Engineer: The target is the hydroxyphenylacetyl-CoA thioesterase PaaI from Actinomycetes: MFEADPASRGLGMELLEAAGGSAVVRMTVTAEMVNGHGIAHGGYVFTLADTAFACACNSYGPVTVAAGADISFTAPAQEGDVLTATAHERTRYGRSGIYDVTVMRGETVIAEFRGRSRVIKDTSE

The starting design is a 66-residue minibinder: NRLLALFKALAADEGGRISLDTDFEEEDGDTILIRHIRFYRYDDDGNLIILAEVTYTIRYPDDDDN

The two are predicted to dock like this:
């Protein structure tokens, strides 16, 4: 999943862990990601969180997509910040799952994200 | 990436939110995802303010038969 996603690799995302419904993804905020005041555009932070969510929900094998997601931005990120998105499964039921992702800069929470997943194929072949 | 292009013009700030919702359909064995994405916030009175939104479709082909 992660290795076949050119957008994630083009943004410099690094998959640190993915197993058992959890994932950790890291990204450094670059000059191309910020506005004229050095503050990261929300879409990049969302994409980081979404990548961690996707890795977590696909870590079981079956092809799984987002049925829904929501992110709240709680602090700004700036050029040079190293952001870590940590995704954890909350529950799975039927073909569905719920995952929480927290995006951190050090000990500061940048964003909180909840994703709802849906299995669309039973194996990832 | 169309999502990234849309949100490149919108700075993340405190209180801003992005939501994604998917409607699922089936056509000739293919799974169709209709994705709705919104950038939004709430004002001081609690009213919903839509800052940007996009809708797009992804088709997952039924490839079991090759």
């Amino acid at each position: 999943m992660f290795e076949a996603d050119p957008a994630s690799r083009g943004l410099g995302m690094e998959l640190l862990e993915a197993a058992g419904g959890s994932a950790v993804v890291r990204m450094t905020v670059t000059a191309e990601m910020v506005n004229g005041h050095g503050i990261a555009h929300g879409g990049y932070v969302f994409t980081l969180a979404d990548t961690a969510f996707a890795c977590a929900c696909n870590s079981y094998g079956p092809v799984t997509v987002a049925a829904g997601a929501d992110i709240s931005f709680t602090a700004p990120a700036q050029e040079g910040d190293v952001l870590t998105a940590t995704a954890h499964e909350r529950t799975r039921y039927g073909r569905s799952g719920i995952y929480d992702v927290t995006v951190m800069r050090g000990e500061t929470v940048i964003a909180e994200f909840r994703g709802r997943s849906r299995v669309i194929k039973d194996t990832s072949e | 990436n169309r999502l990234l292009a849309l949100f490149k013009a919108l700075a993340a700030d405190e209180g801003g939110r992005i939501s994604l919702d998917t409607d699922f359909e089936e056509e000739d064995g293919d799974t169709i995802l209709i994705r709705h994405i919104r950038f939004y916030r709430y004002d001081d009175d609690g009213n919903l303010i839509i800052l940007a939104e996009v809708t797009y479709t992804i088709r997952y082909p039924d490839d079991d038969d090759n």

Where does it sit?

Analyst: Its first strand pairs with the target strand running through Ala67, Ala69 and Ile71, while its helix and the following loop lie against target Ala40 to Tyr44. All structures and outcomes here are a model's predictions, plausible but unverified by measurement. Each variant changes the parent, meaning the best binder so far.

Engineer: Binder loop residue Ala12 has a backbone hydrogen bond with target Ala40 and rests against Phe73. Would phenylalanine in place of Ala12 mature affinity?

Analyst: No, predicted affinity stays flat, and the parent stands. The ring reaches target Phe73 through Pro76, but the Ala40 bond disappears. Although binder Leu10 gains a bond to target His41, gains and losses may cancel.

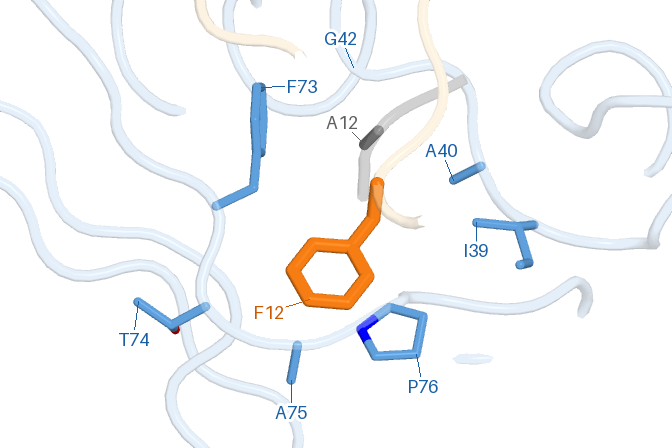
Phenylalanine in place of Ala12 near target Ala40, Phe73 and Pro76, with the old side chain gray, the new one orange and target residues blue. These views use one predicted model apiece and draw its polar contacts as dashes; the discussion ignores those that don't recur across predictions.

Engineer: In the binder, helical Leu4 touches target Tyr44, while on the first strand Arg17 hydrogen-bonds to target Ser72 and Phe24 covers target Val65, Ala67 and Arg118. With proline in place of Leu4, leucine in place of Arg17 and arginine in place of Phe24, how does binding compare?

Analyst: It is predicted to be far worse, with no reliable placement on the target. Proline may disturb the helix and arginine may suit the hydrophobic patch poorly, but their effects aren't separated.

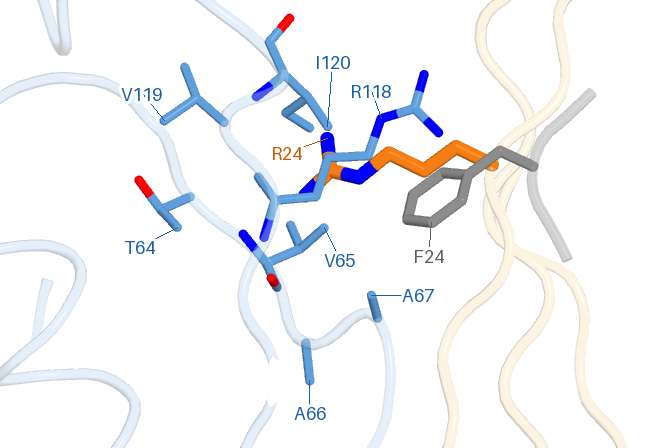
Arginine in place of Phe24, overlaid on the parent's pose beside target Val65, Ala67 and Arg118.

Engineer: Lys8, in the binder's helix, leans on target His41 and bonds to it through the backbone. Is asparagine in place of Lys8 an upgrade or a downgrade?

Analyst: Neither; the prediction is a sideways move. Asparagine keeps those contacts, which suggests they don't require lysine.

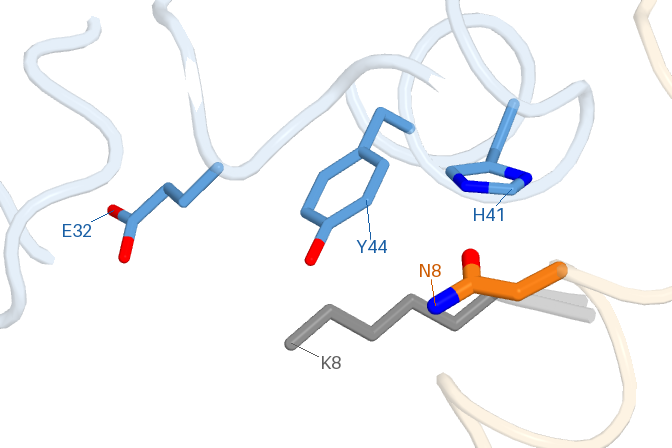
Asparagine in place of Lys8, with target Glu32, His41 and Tyr44.

Engineer: Binder loop residue Ala11 only grazes target Asn35 and Ala40 to Gly42. Would valine in place of Ala11 mature affinity?

Analyst: No, computed affinity is about level. Valine also just brushes that surface, probably burying little more.

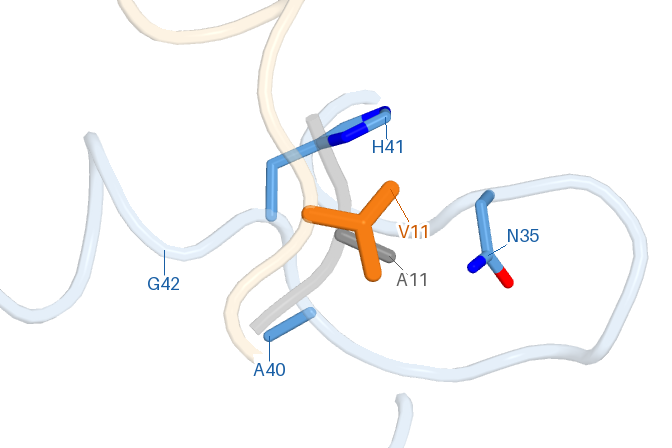
Valine in place of Ala11, near target Asn35, His41 and Gly42.

Engineer: Ile18, on the binder's first strand, nestles against target Phe46, Ile71 and Phe73 and pairs with Ile71's backbone. How does valine in place of Ile18 compare with the parent?

Analyst: It is expected to bind comparably. Valine retains all those contacts, so a slightly smaller branched hydrophobic residue seems sufficient.

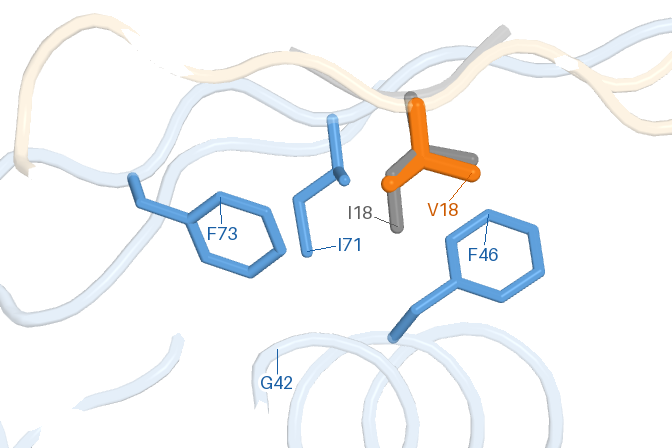
Valine in place of Ile18, among target Phe46, Ile71 and Phe73.

Engineer: In the binder's loop, Ala9 skims target His41, Leu10 shares a backbone bond with target Gly42, and Glu14 brushes target Phe73 to Pro76. Is leucine in place of Ala9, with methionine in place of Leu10 and leucine in place of Glu14, an upgrade or a downgrade?

Analyst: Neither, as modelled. Methionine lies against target Gly42, Gly43 and Phe73 but loses the backbone bond, perhaps an even trade. The new leucines hardly engage.

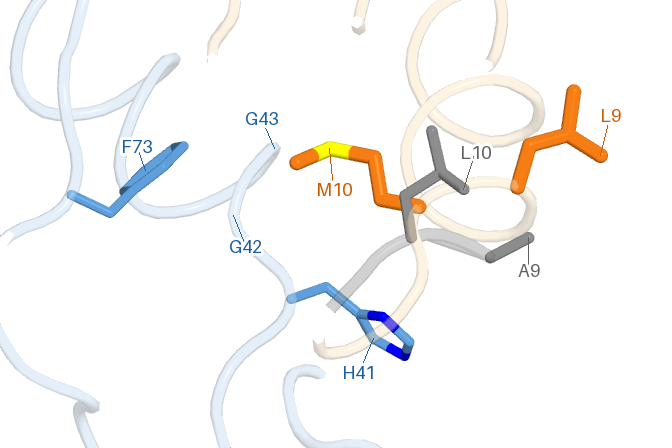
Methionine in place of Leu10 and leucine in place of Ala9, near target His41, Gly42 and Phe73.

Engineer: Binder Asp13, beside the lightly touching Glu14, has no lasting contact. Strand residue Leu20 meets target Phe46 and Gly68 and pairs with Ala69. Would serine in place of Asp13, tryptophan in place of Glu14 and alanine in place of Leu20 mature affinity?

Analyst: No, they erode predicted affinity and leave the pose uncertain. Shortening Leu20 plausibly removes useful hydrophobic packing, though the loop changes could contribute.

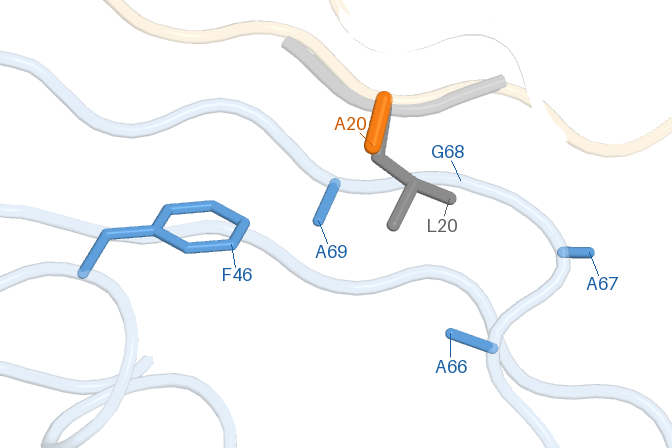
Alanine in place of Leu20, with target Phe46, Gly68 and Ala69.

Engineer: Next to binder Ile18 and its hydrophobic cluster, Ser19 lightly touches target Ala69 and Asp70. How does the binder fare with aspartate in place of Ile18 and isoleucine in place of Ser19?

Analyst: It is predicted to bind far worse than the parent, and no dependable pose emerges. Burying a charge between phenylalanines is the likely cost, although aspartate isn't tested alone.

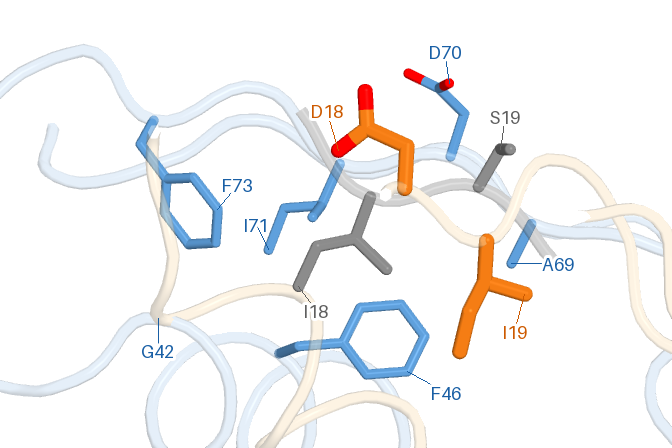
Aspartate in place of Ile18 and isoleucine in place of Ser19, overlaid on the parent's pose near target Phe46, Asp70, Ile71 and Phe73.

Engineer: Binder Lys8 and Leu10 hold target His41 and Gly42, while strand residue Thr22 bonds to the backbone of target Ala66 and Ala67. Is leucine in place of Lys8, with tyrosine in place of both Leu10 and Thr22, an upgrade or a downgrade?

Analyst: A large predicted downgrade, without a trustworthy bound arrangement. The tyrosines may be too bulky where the backbones approach closely, but no single change can be blamed.

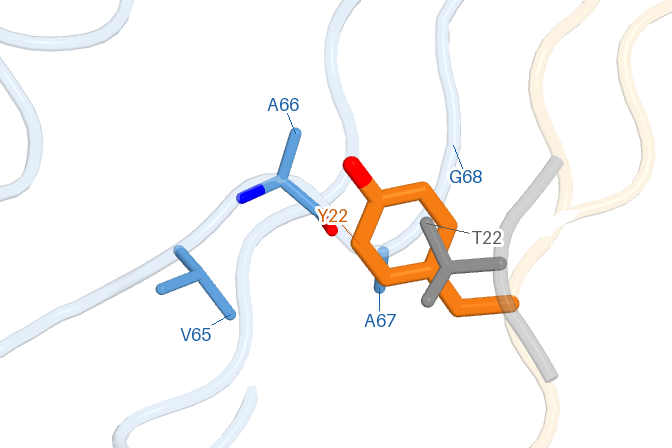
Tyrosine in place of Thr22, beside target Val65 to Gly68.

Engineer: Would glutamine in place of Lys8, the binder's contact with target His41, count as affinity-maturing?

Analyst: No, modelled affinity stays flat. Glutamine keeps the backbone bond and both touches and hydrogen-bonds to target Tyr44. Binder Phe7 loses contact with target Gly43, possibly offsetting that.

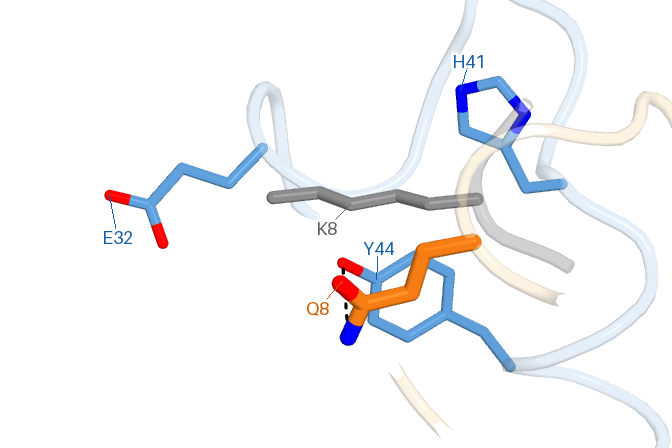
Glutamine in place of Lys8, near target Glu32, His41 and Tyr44.

Engineer: Gly15 begins the binder's first strand without a stable contact, and Ile18 sits against target Phe46, Ile71 and Phe73. How does binding compare with isoleucine in place of Gly15 and histidine in place of Ile18?

Analyst: It is computed to be far worse, with no settled pose. A polar ring may fit that cluster badly, or the strand may need glycine's flexibility.

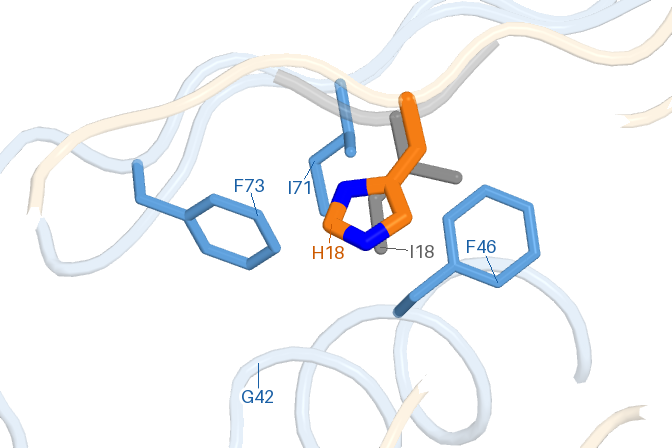
Histidine in place of Ile18, among target Gly42, Phe46, Ile71 and Phe73.

Engineer: Binder Ala12 still bonds to target Ala40 and touches Phe73. Is leucine in place of Ala12 an upgrade or a downgrade?

Analyst: A sideways move in the prediction, so the starting design remains the parent. Leucine finds no steady partner, and binder Lys8 lets go of target His41. The contacts don't explain why this costs so little.

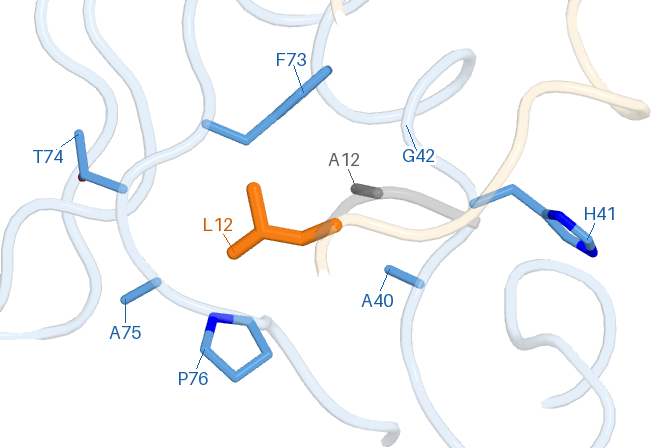
Leucine in place of Ala12, near target Ala40, His41 and Phe73.

Engineer: Would arginine in place of Lys8, on the helix against target His41, mature affinity?

Analyst: Yes, predicted affinity improves, and this becomes the parent. Arginine only grazes target His41 and Tyr44. Binder Ile18 gains contact with target Gly42, while binder Arg17 loses its bond to target Ser72. These shifts don't clearly explain the gain.

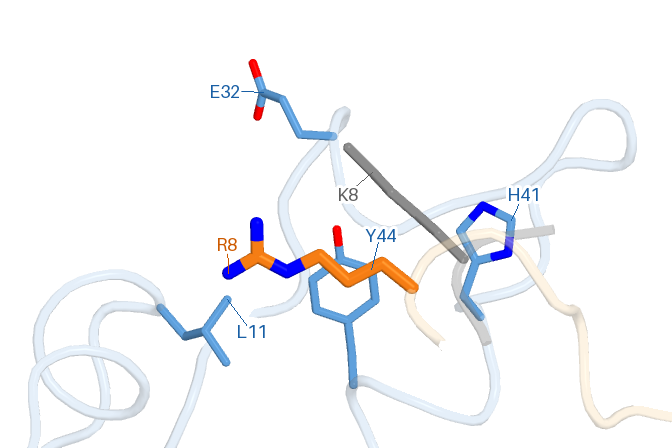
Arginine in place of Lys8, with target Glu32, His41 and Tyr44.

Engineer: In this parent's loop, Leu10 bonds to target Gly42 and Glu14 has no consistent contact. How does the binder compare with histidine in place of Leu10 and proline in place of Glu14?

Analyst: It is expected to bind better, and both changes carry forward. Histidine keeps the backbone bond, and proline settles against target Thr74, Ala75 and Pro76. Binder Gly15 now pairs with target Phe73, which binder Phe39 also touches, and binder Ala11 reaches target Ile39. Proline may stiffen the loop and extend the strand pairing, though histidine could share the credit.

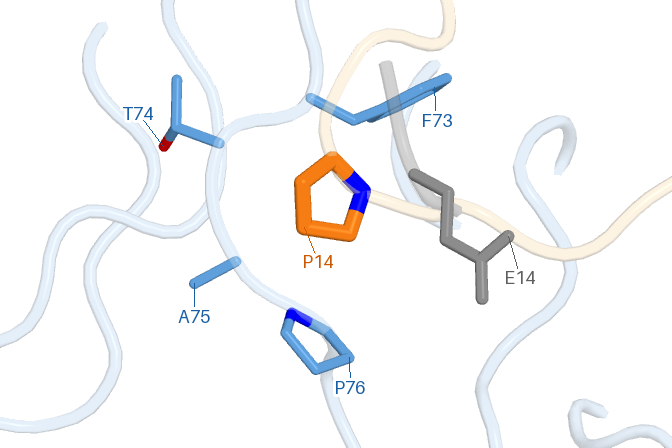
Proline in place of Glu14, beside target Phe73 to Pro76.

Engineer: The binder's helical Phe7 lies on target Gly43 and Tyr44, Asp13 skims target Ile39 and Phe73, and Thr22 bonds to target Ala66 and Ala67. Is leucine in place of Phe7, with glutamate in place of Asp13 and valine in place of Thr22, an upgrade or a downgrade?

Analyst: A predicted upgrade, and the new parent. Leucine touches target Gly43 and adds a backbone bond to it, while glutamate stays peripheral. Valine keeps the pairing with target Ala67 but lacks a hydroxyl for Ala66. Leucine may let the helix sit closer, but its effect isn't isolated.

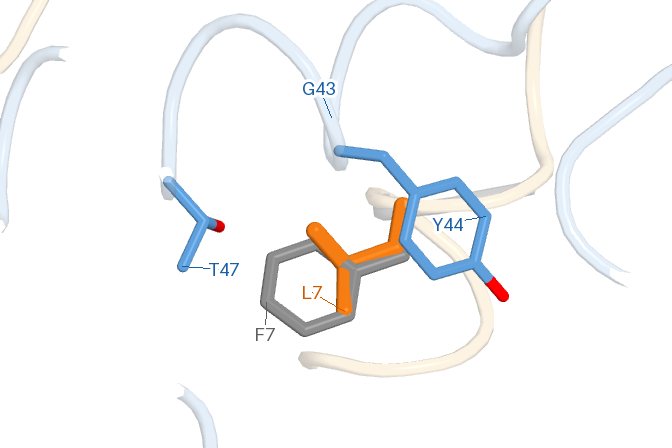
Leucine in place of Phe7, near target Gly43, Tyr44 and Thr47.

Engineer: Binder Ile18 now contacts target Gly42, Phe46, Ile71 and Phe73. Would phenylalanine in place of Ile18 mature affinity?

Analyst: No, it sharply erodes predicted affinity and is dropped. The ring keeps similar neighbours, trading target Gly42 for Gly43, but binder Leu20 loses target Gly68 and binder Pro61 loses its bond to target Lys121. Despite some new contacts elsewhere, the ring probably crowds the site.

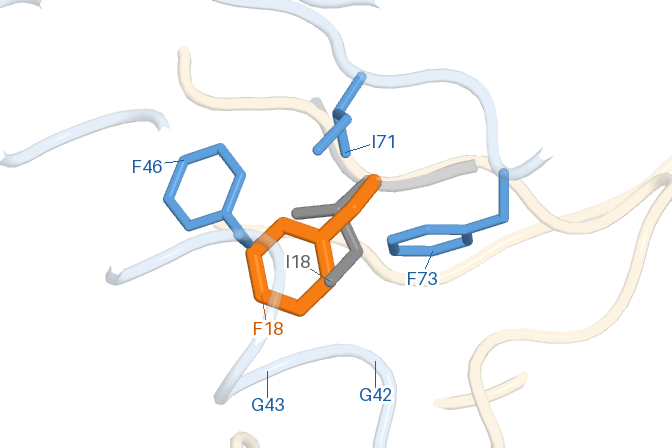
Phenylalanine in place of Ile18, among target Gly43, Phe46, Ile71 and Phe73.

Engineer: Leu6, in the binder's helix, makes no persistent target contact. With phenylalanine in place of Leu6, how does binding compare?

Analyst: It is predicted to be better, and the change is kept. Phenylalanine has no steady target contact either, but binder Leu3 now meets target Pro6 and Ala7, and binder Ile37 meets target Phe46. The effect may be indirect, through altered packing within the binder.

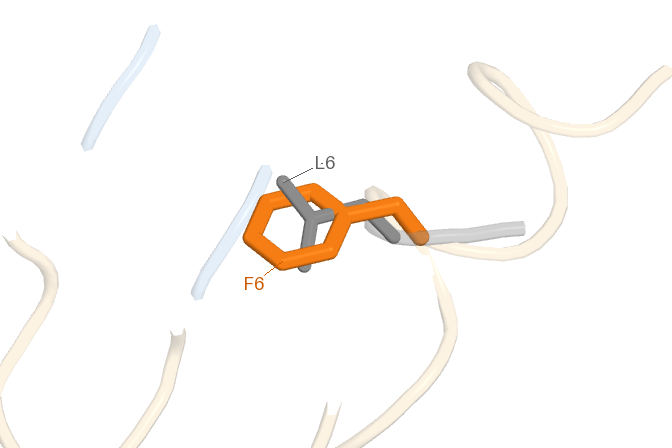
Phenylalanine in place of Leu6, with no target residue near enough to draw.

Engineer: Which design comes out best overall?

Analyst: That last variant, which is predicted to bind far better than the start, with a confidently modelled interface. It carries Phe6, Leu7, Arg8, His10, Glu13, Pro14 and Val22: NRLLAFLRAHAAEPGGRISLDVDFEEEDGDTILIRHIRFYRYDDDGNLIILAEVTYTIRYPDDDDN

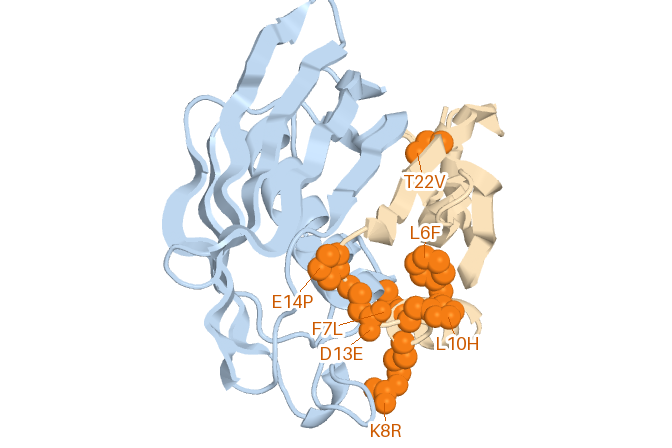
The final complex, with the target pale blue, the binder pale orange and side chains that differ from the start as orange spheres.

Engineer: What does this target want from a binder?

Analyst: The predictions favor a strand pairing with target Ala67 to Phe73, here through binder Gly15, Gly16, Ile18, Leu20 and Val22. Position 18 suits a branched aliphatic residue, isoleucine or valine, against target Phe46, Ile71 and Phe73. Hydrophobic binder residues Phe24, Leu33 and Tyr60 cover the patch around target Val65.

In the helix and loop, they favor backbone bonds to target Ala40 through Gly43, arginine at binder position 8 and phenylalanine in a supporting role at 6. Leucine at 7 and proline at 14 also look useful, though each arrives with other changes.

They argue against phenylalanine at 18 and, less certainly because the changes come in groups, against charged or polar residues there, alanine at 20, tyrosine at 10 or 22, arginine at 24 and proline in the helix. Simply enlarging binder Ala11 or Ala12 brings no predicted gain, even when it adds contacts.